# Reading an antibody interface on an MPT63-like protein

The target is an MPT63-like domain-containing protein from Mycobacteriaceae: MFSQIAKKTAVTATGLVAAGMLAAAPAMADPTVVGFGETEEIQSPGGAIDYTVKNLQPSGHNDGIWYSDVTAKAVSGTPTPNIADFNARAVNSSTFAVMKGNEVDGLPNGPIAQGSQSSGRLYFDVKSGTAPDSVVYRDAGGHDKVVWKR

The starting binder was an antibody Fv: VH: QVQLVQSGAEVKKPGSSVKVSCKASGGSLSDFAVGWVRQAPGQGLEWVGSVIASQGMINYARKFQGRVTITADKSSNIAYMELTSLRFEDTAVYYCARHEYELDEDGFVESAGGLDVWGQGTTVTVSS VL: QSALTQPPSASGSPGQSVTISCTGTYNSFGGDQIVSWYQQHAGKVPKLMIFEDSKRPSGVPDRFSGSKSGNTASLTVSGLQAEDEADYYCSSASYFNLYFVFGGGTKLTVL

Binder residues carry H: for the heavy chain or L: for the light chain, numbered sequentially along each chain rather than by an antibody scheme. Unprefixed residues belong to the target. Every structure and outcome here came from computation, with no laboratory measurement behind it.

The site combined strands, including residues 52–54, 69–71 and 115–121, with loops such as the one carrying Val104 and Asp105. At the start, CDR-H3 met the strands around Lys54, CDR-H2 lay against Gln117, and CDR-L3 reached from Val104 to Arg121, with CDR-L1 alongside.

## 1. H:Asp104Gly

According to the structural model, H:Asp104Gly decreased binding to the target. The aspartate, in CDR-H3, had formed a salt bridge with target Lys54, whereas glycine made no lasting contact. Losing that charge pair probably explains the decline, and the starting design remained the current lead.

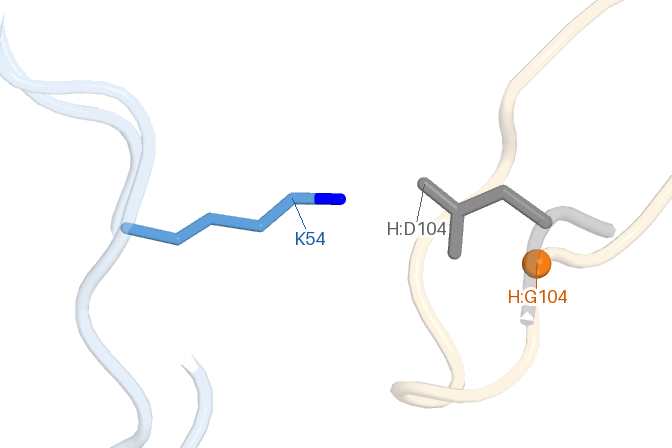
H:Asp104Gly beside target Lys54, with the old side chain in gray, the new in orange and the target in blue. These views use one predicted model apiece and draw its polar contacts as dashes; the text goes by what most predictions agree on, which may be fewer bonds.

## 2. H:Gln55Thr

Predicted engagement of the target intensified with H:Gln55Thr. In CDR-H2, glutamine had only grazed Gln117, and threonine brushed both Gly115 and Gln117 as the pose shifted. The shorter side chain may have let the loop settle more comfortably, though such faint contacts offer little explanation. This variant became the current lead.

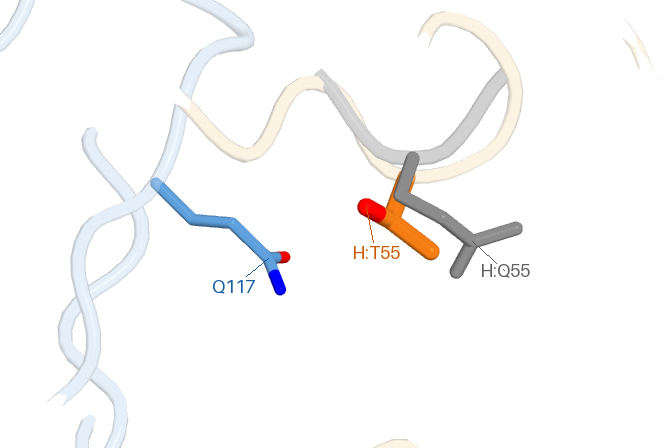
H:Gln55Thr near target Gln117.

## 3. H:Val109Ile

H:Val109Ile was a predicted gain for binding. Neither side chain at this CDR-H3 position kept a steady hold on the target. Elsewhere, H:Thr55 gained a backbone hydrogen bond to Gln117, H:Arg62 met Glu103 and L:Asn27 met Val104, while the salt bridge from L:Asp32 to Arg121 disappeared. The extra carbon presumably acted indirectly, perhaps by adjusting the loop. The replacement was carried forward.

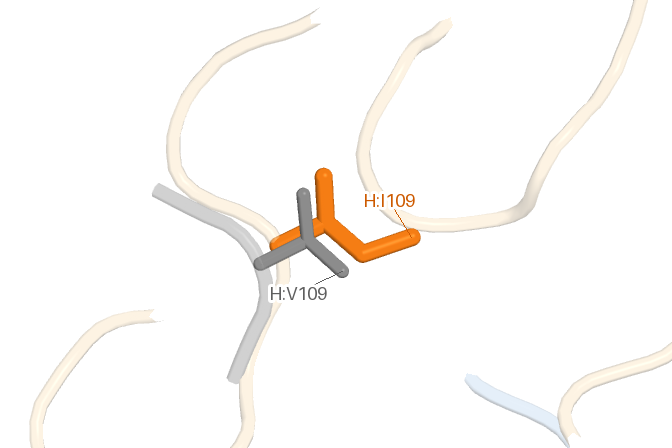
H:Val109Ile, with no target residue near enough to draw.

## 4. H:Ile58Val

The computed effect of H:Ile58Val on binding was negative. Both residues made the same backbone-to-backbone hydrogen bond from CDR-H2 to Gln117, and L:Asp32 even regained its salt bridge. The contacts do not account for the loss, although the larger isoleucine may support the loop better. The current lead kept H:Ile58.

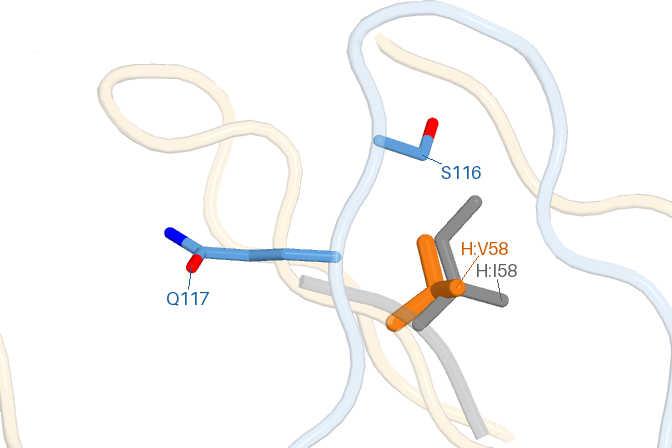
H:Ile58Val beside target Ser116 and Gln117.

## 5. L:Ser94Leu

L:Ser94Leu left predicted binding about the same. Serine in CDR-L3 had rested against Asp105, and leucine also reached the hydrophobic Val104. The pose shifted, bringing H:Asp106 against Gly37 and restoring the L:Asp32 salt bridge, but H:Thr55 lost its hydrogen bond and L:Asn27 let go of Val104 and Asp105. These changes may have cancelled out. The current lead stood.

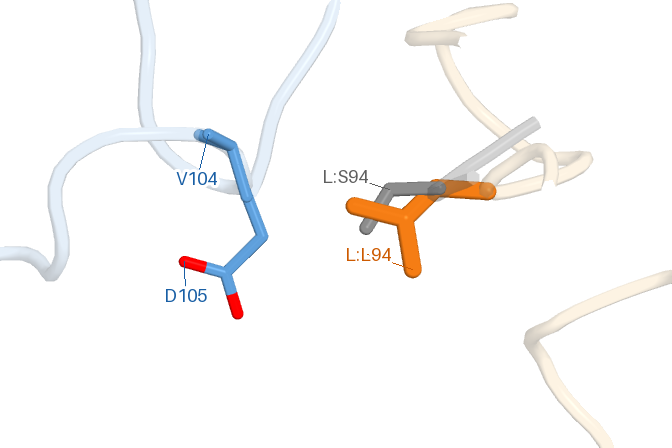
L:Ser94Leu against target Val104 and Asp105.

## 6. L:Gly31Ala

In the model, L:Gly31Ala reduced binding. The CDR-L1 glycine had lightly touched Asp105, Arg121 and Tyr123, while alanine had no stable contact in the shifted pose. H:Asp106 and L:Asn97 picked up contacts, but L:Asn27 lost Val104 and Asp105, and L:Phe29 lost Met99. This loop may need a backbone shape that glycine adopts more easily. The replacement was dropped.

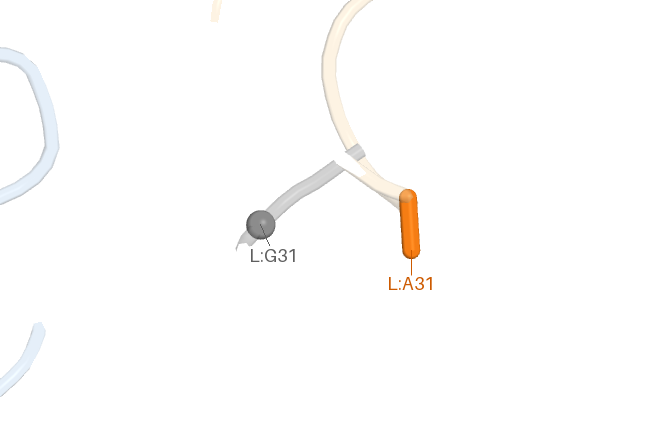
L:Gly31Ala, with the old binder laid onto the new pose and no target residue near enough to draw.

## 7. L:Ser94Asn/L:Asn97Gln/L:Tyr99Ala

With L:Ser94Asn/L:Asn97Gln/L:Tyr99Ala, modelled engagement waned sharply. All three positions lie in CDR-L3. L:Asn94 only skimmed Asp105, and L:Ala99 lost the tyrosine's packing against Val104. L:Asn97 had hydrogen-bonded to the backbone of Val104 and Gly106; the longer glutamine bonded to that of Asp105, Gly106 and Ser119.

The pose moved, and H:Arg62, L:Asn27 and H:Thr55 also lost contacts. Uncovering Val104 is a plausible cause, but no single replacement can be blamed. The current lead was retained.

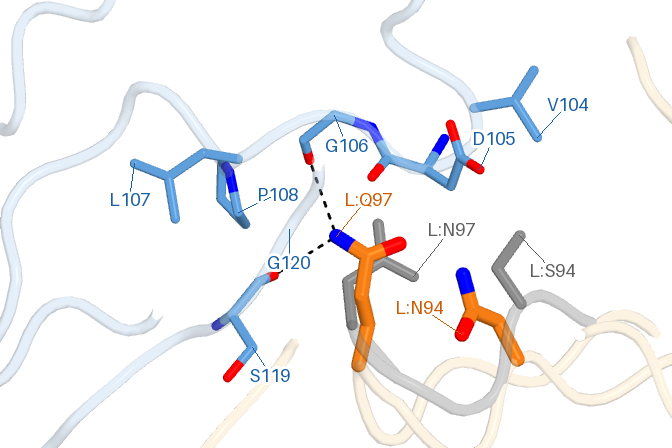
L:Asn97Gln and L:Ser94Asn beside target residues 104–108, Ser119 and Gly120.

## 8. H:Thr55Asp/L:Phe96Tyr/L:Asn97Gln

H:Thr55Asp/L:Phe96Tyr/L:Asn97Gln was a large predicted loss for binding. The model could not place this variant with confidence, so its new contacts are unknown. In the current lead, H:Thr55 bonded to Gln117, L:Asn97 held the Val104–Gly106 backbone, and L:Phe96 in CDR-L3 lay against Asp105, Gly120 and Arg121. The added charge, hydroxyl or length could each have disturbed the fit. None was kept.

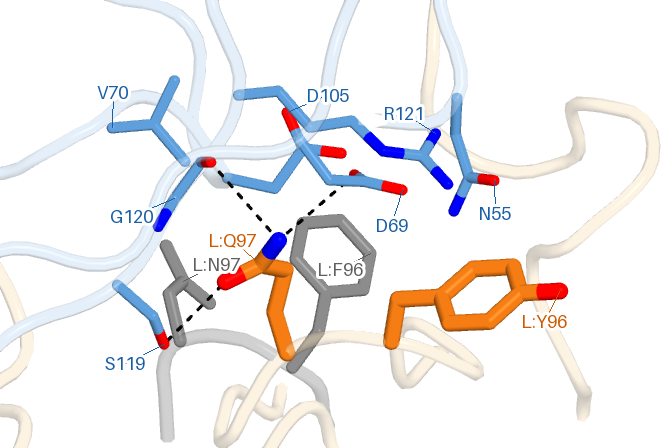
L:Asn97Gln and L:Phe96Tyr near target Asp69, Asp105 and Ser119–Arg121.

## 9. H:Phe108Thr

The effect of H:Phe108Thr on predicted binding was strongly negative. The CDR-H3 phenylalanine had covered Thr52, Lys54, Asp69, Val70 and Thr71, and with threonine no reliable pose emerged. A broad ring can lie across the carbon-rich parts of neighbouring strands even where the residues are polar, and threonine was probably too small to do so. H:Phe108 stayed.

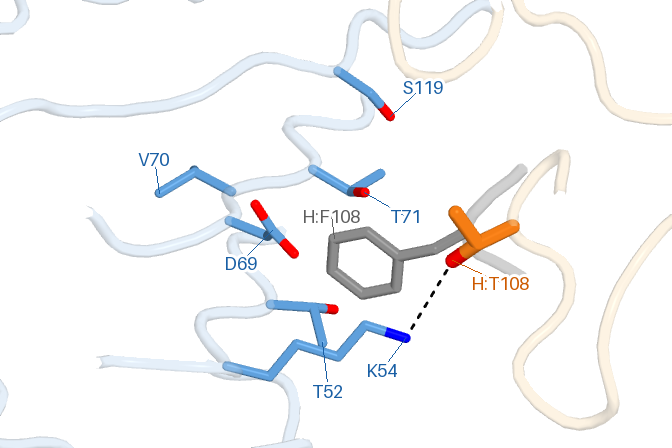
H:Phe108Thr by target Thr52, Lys54, Asp69, Val70 and Thr71.

## 10. H:Met57Phe/H:Glu110Val/L:Ser94Leu

H:Met57Phe/H:Glu110Val/L:Ser94Leu strengthened computed binding. In CDR-H2, methionine had touched Gln117 and Ser119, while phenylalanine lay over Ser118 and Ser119, whose small side chains may leave room for a ring. Position H:110 in CDR-H3 made no steady contact before or after. L:Leu94 again reached Val104 and Asp105.

H:Asp106 gained Gly37 and L:Asp32 paired with Arg121, while H:Thr55, H:Arg62 and L:Asn27 lost contacts. Since L:Ser94Leu alone had been neutral, the heavy-chain replacements probably contributed, but neither was isolated. All three entered the current lead.

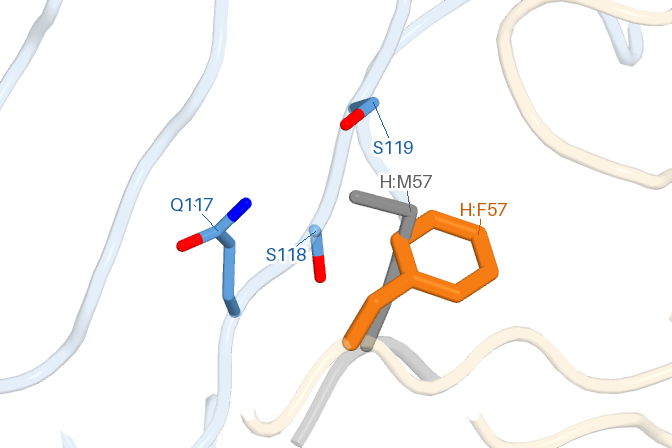
H:Met57Phe along target Gln117, Ser118 and Ser119.

## 11. L:Phe96Glu

The structural model indicated that L:Phe96Glu greatly decreased binding. The ring had packed against Asp105, Gly120 and Arg121. Glutamate formed a salt bridge with Arg121 and a backbone hydrogen bond to Ser119, but also sat close to the negatively charged Asp69, and the pose shifted. Lost packing and charge repulsion likely outweighed the new bonds. The current lead kept its phenylalanine.

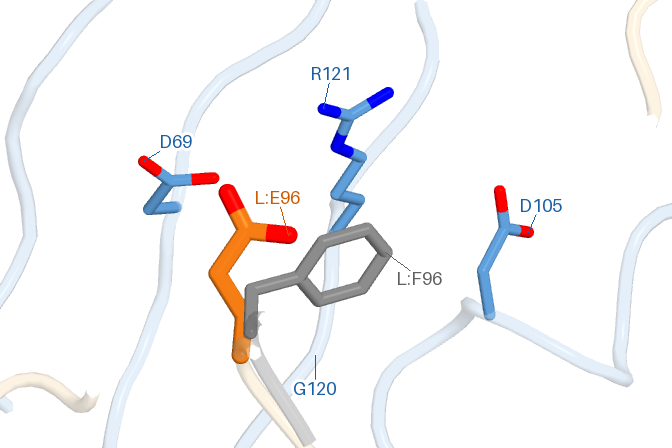
L:Phe96Glu among target Asp69, Asp105, Gly120 and Arg121.

## 12. H:Gly56Tyr

Predicted engagement persisted essentially unchanged with H:Gly56Tyr. Tyrosine preserved the backbone-to-backbone hydrogen bond from CDR-H2 to Gln117, and its ring added no contact of its own. H:Phe57 gained Gln117 and L:Phe96 bonded to Ser119, to no clear benefit. This position seemed to work through its main chain, and the glycine was retained.

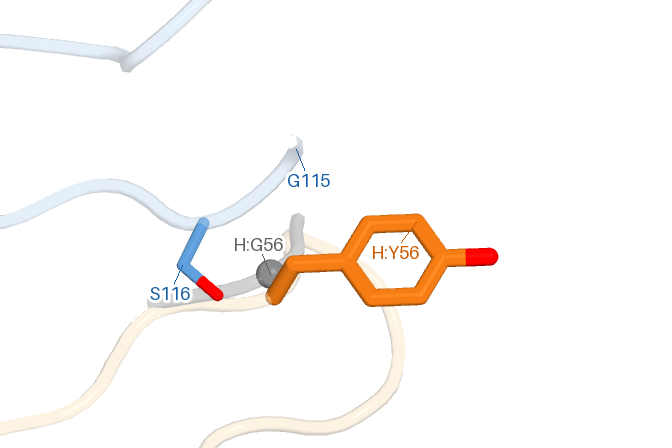
H:Gly56Tyr near target Gly115 and Ser116.

## 13. H:Phe108Gln/L:Leu94Asn/L:Phe96Trp

H:Phe108Gln/L:Leu94Asn/L:Phe96Trp was a heavy loss for modelled binding, leaving no dependable pose. Polar amides replaced the ring over the Thr52 and Val70 strands and the leucine against Val104, while a bulkier ring replaced the one beside Gly120. The earlier threonine variant makes H:Phe108Gln a suspect, but the three effects cannot be separated. The current lead stood.

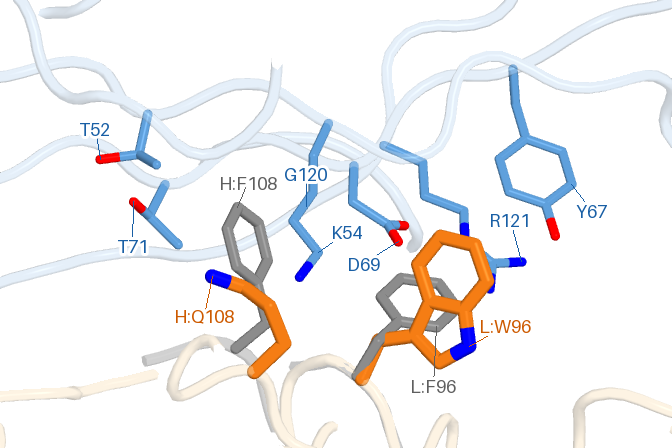
L:Phe96Trp and H:Phe108Gln, laid onto the earlier design's pose, near target Thr52, Lys54, Asp69, Thr71, Gly120 and Arg121.

## 14. H:Asp106Glu/L:Phe96Asn/L:Tyr99Asn

The computed effect of H:Asp106Glu/L:Phe96Asn/L:Tyr99Asn on binding was severely negative, and the complex could not be modelled confidently. H:Asp106 in CDR-H3 had touched Gly37 and formed a salt bridge with Lys54; glutamate kept the charge but lengthened the side chain. The asparagines removed the CDR-L3 rings that had covered Asp105, Gly120, Arg121 and Val104. Lost aromatic packing is a reasonable but unisolated explanation. The variant was set aside.

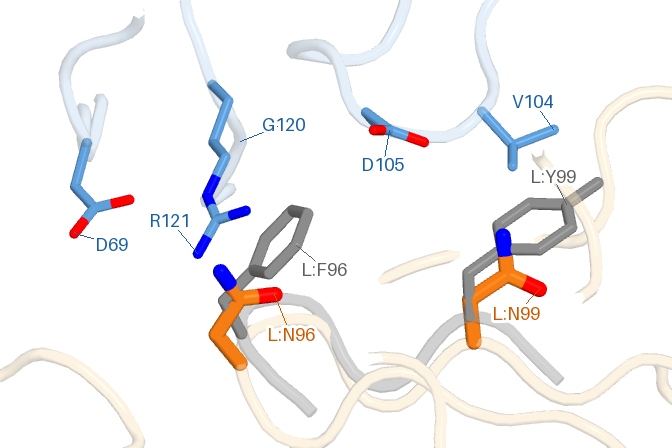
L:Phe96Asn and L:Tyr99Asn, laid onto the earlier design's pose, near target Asp69, Val104, Asp105, Gly120 and Arg121.

## What this target wants

The best design overall was variant 10, carrying H:Gln55Thr/H:Met57Phe/H:Val109Ile/H:Glu110Val/L:Ser94Leu. It had a confidently modelled interface and was predicted to bind far better than the start.

Its sequence was: VH: QVQLVQSGAEVKKPGSSVKVSCKASGGSLSDFAVGWVRQAPGQGLEWVGSVIASTGFINYARKFQGRVTITADKSSNIAYMELTSLRFEDTAVYYCARHEYELDEDGFIVSAGGLDVWGQGTTVTVSS VL: QSALTQPPSASGSPGQSVTISCTGTYNSFGGDQIVSWYQQHAGKVPKLMIFEDSKRPSGVPDRFSGSKSGNTASLTVSGLQAEDEADYYCSSALYFNLYFVFGGGTKLTVL

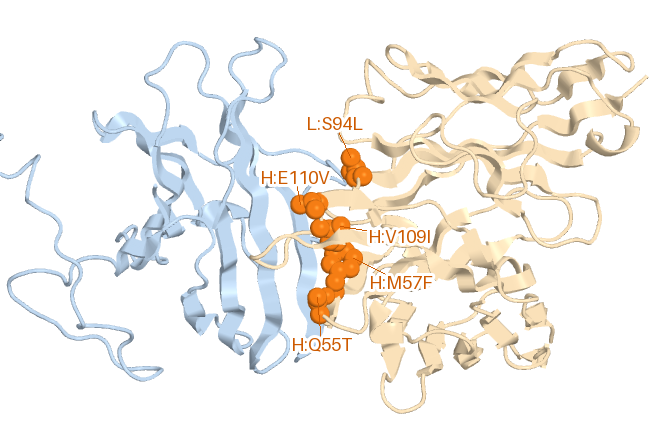
The final complex, with the target in pale blue, the binder in pale orange and side chains that differ from the start as orange spheres.

The predictions favor two phenylalanine anchors: H:Phe108 across the Thr52–Lys54 and Asp69–Thr71 strands, and L:Phe96 against Asp105, Gly120 and Arg121. They also favor acidic partners for Lys54, supplied by H:Asp104 and H:Asp106, with the former tested alone.

Around those anchors, the best model held Gln117 through the backbone of H:Gly56 and H:Ile58, and laid H:Phe57 over Ser118 and Ser119. L:Leu94 and L:Tyr99 covered Val104, while L:Asn97 bonded to its backbone, although none of these side chains was shown to help by itself. Threonine at H:55, isoleucine at H:58 and H:109, and glycine at L:31 were preferred, probably for their influence on loop shape.

The predictions argue against small or polar substitutes for the anchor rings, and against an acid at L:96, where reaching Arg121 also meant approaching Asp69. A new salt bridge alone was a poor guide: the one from L:Asp32 to Arg121 appeared in better, worse and unchanged variants alike.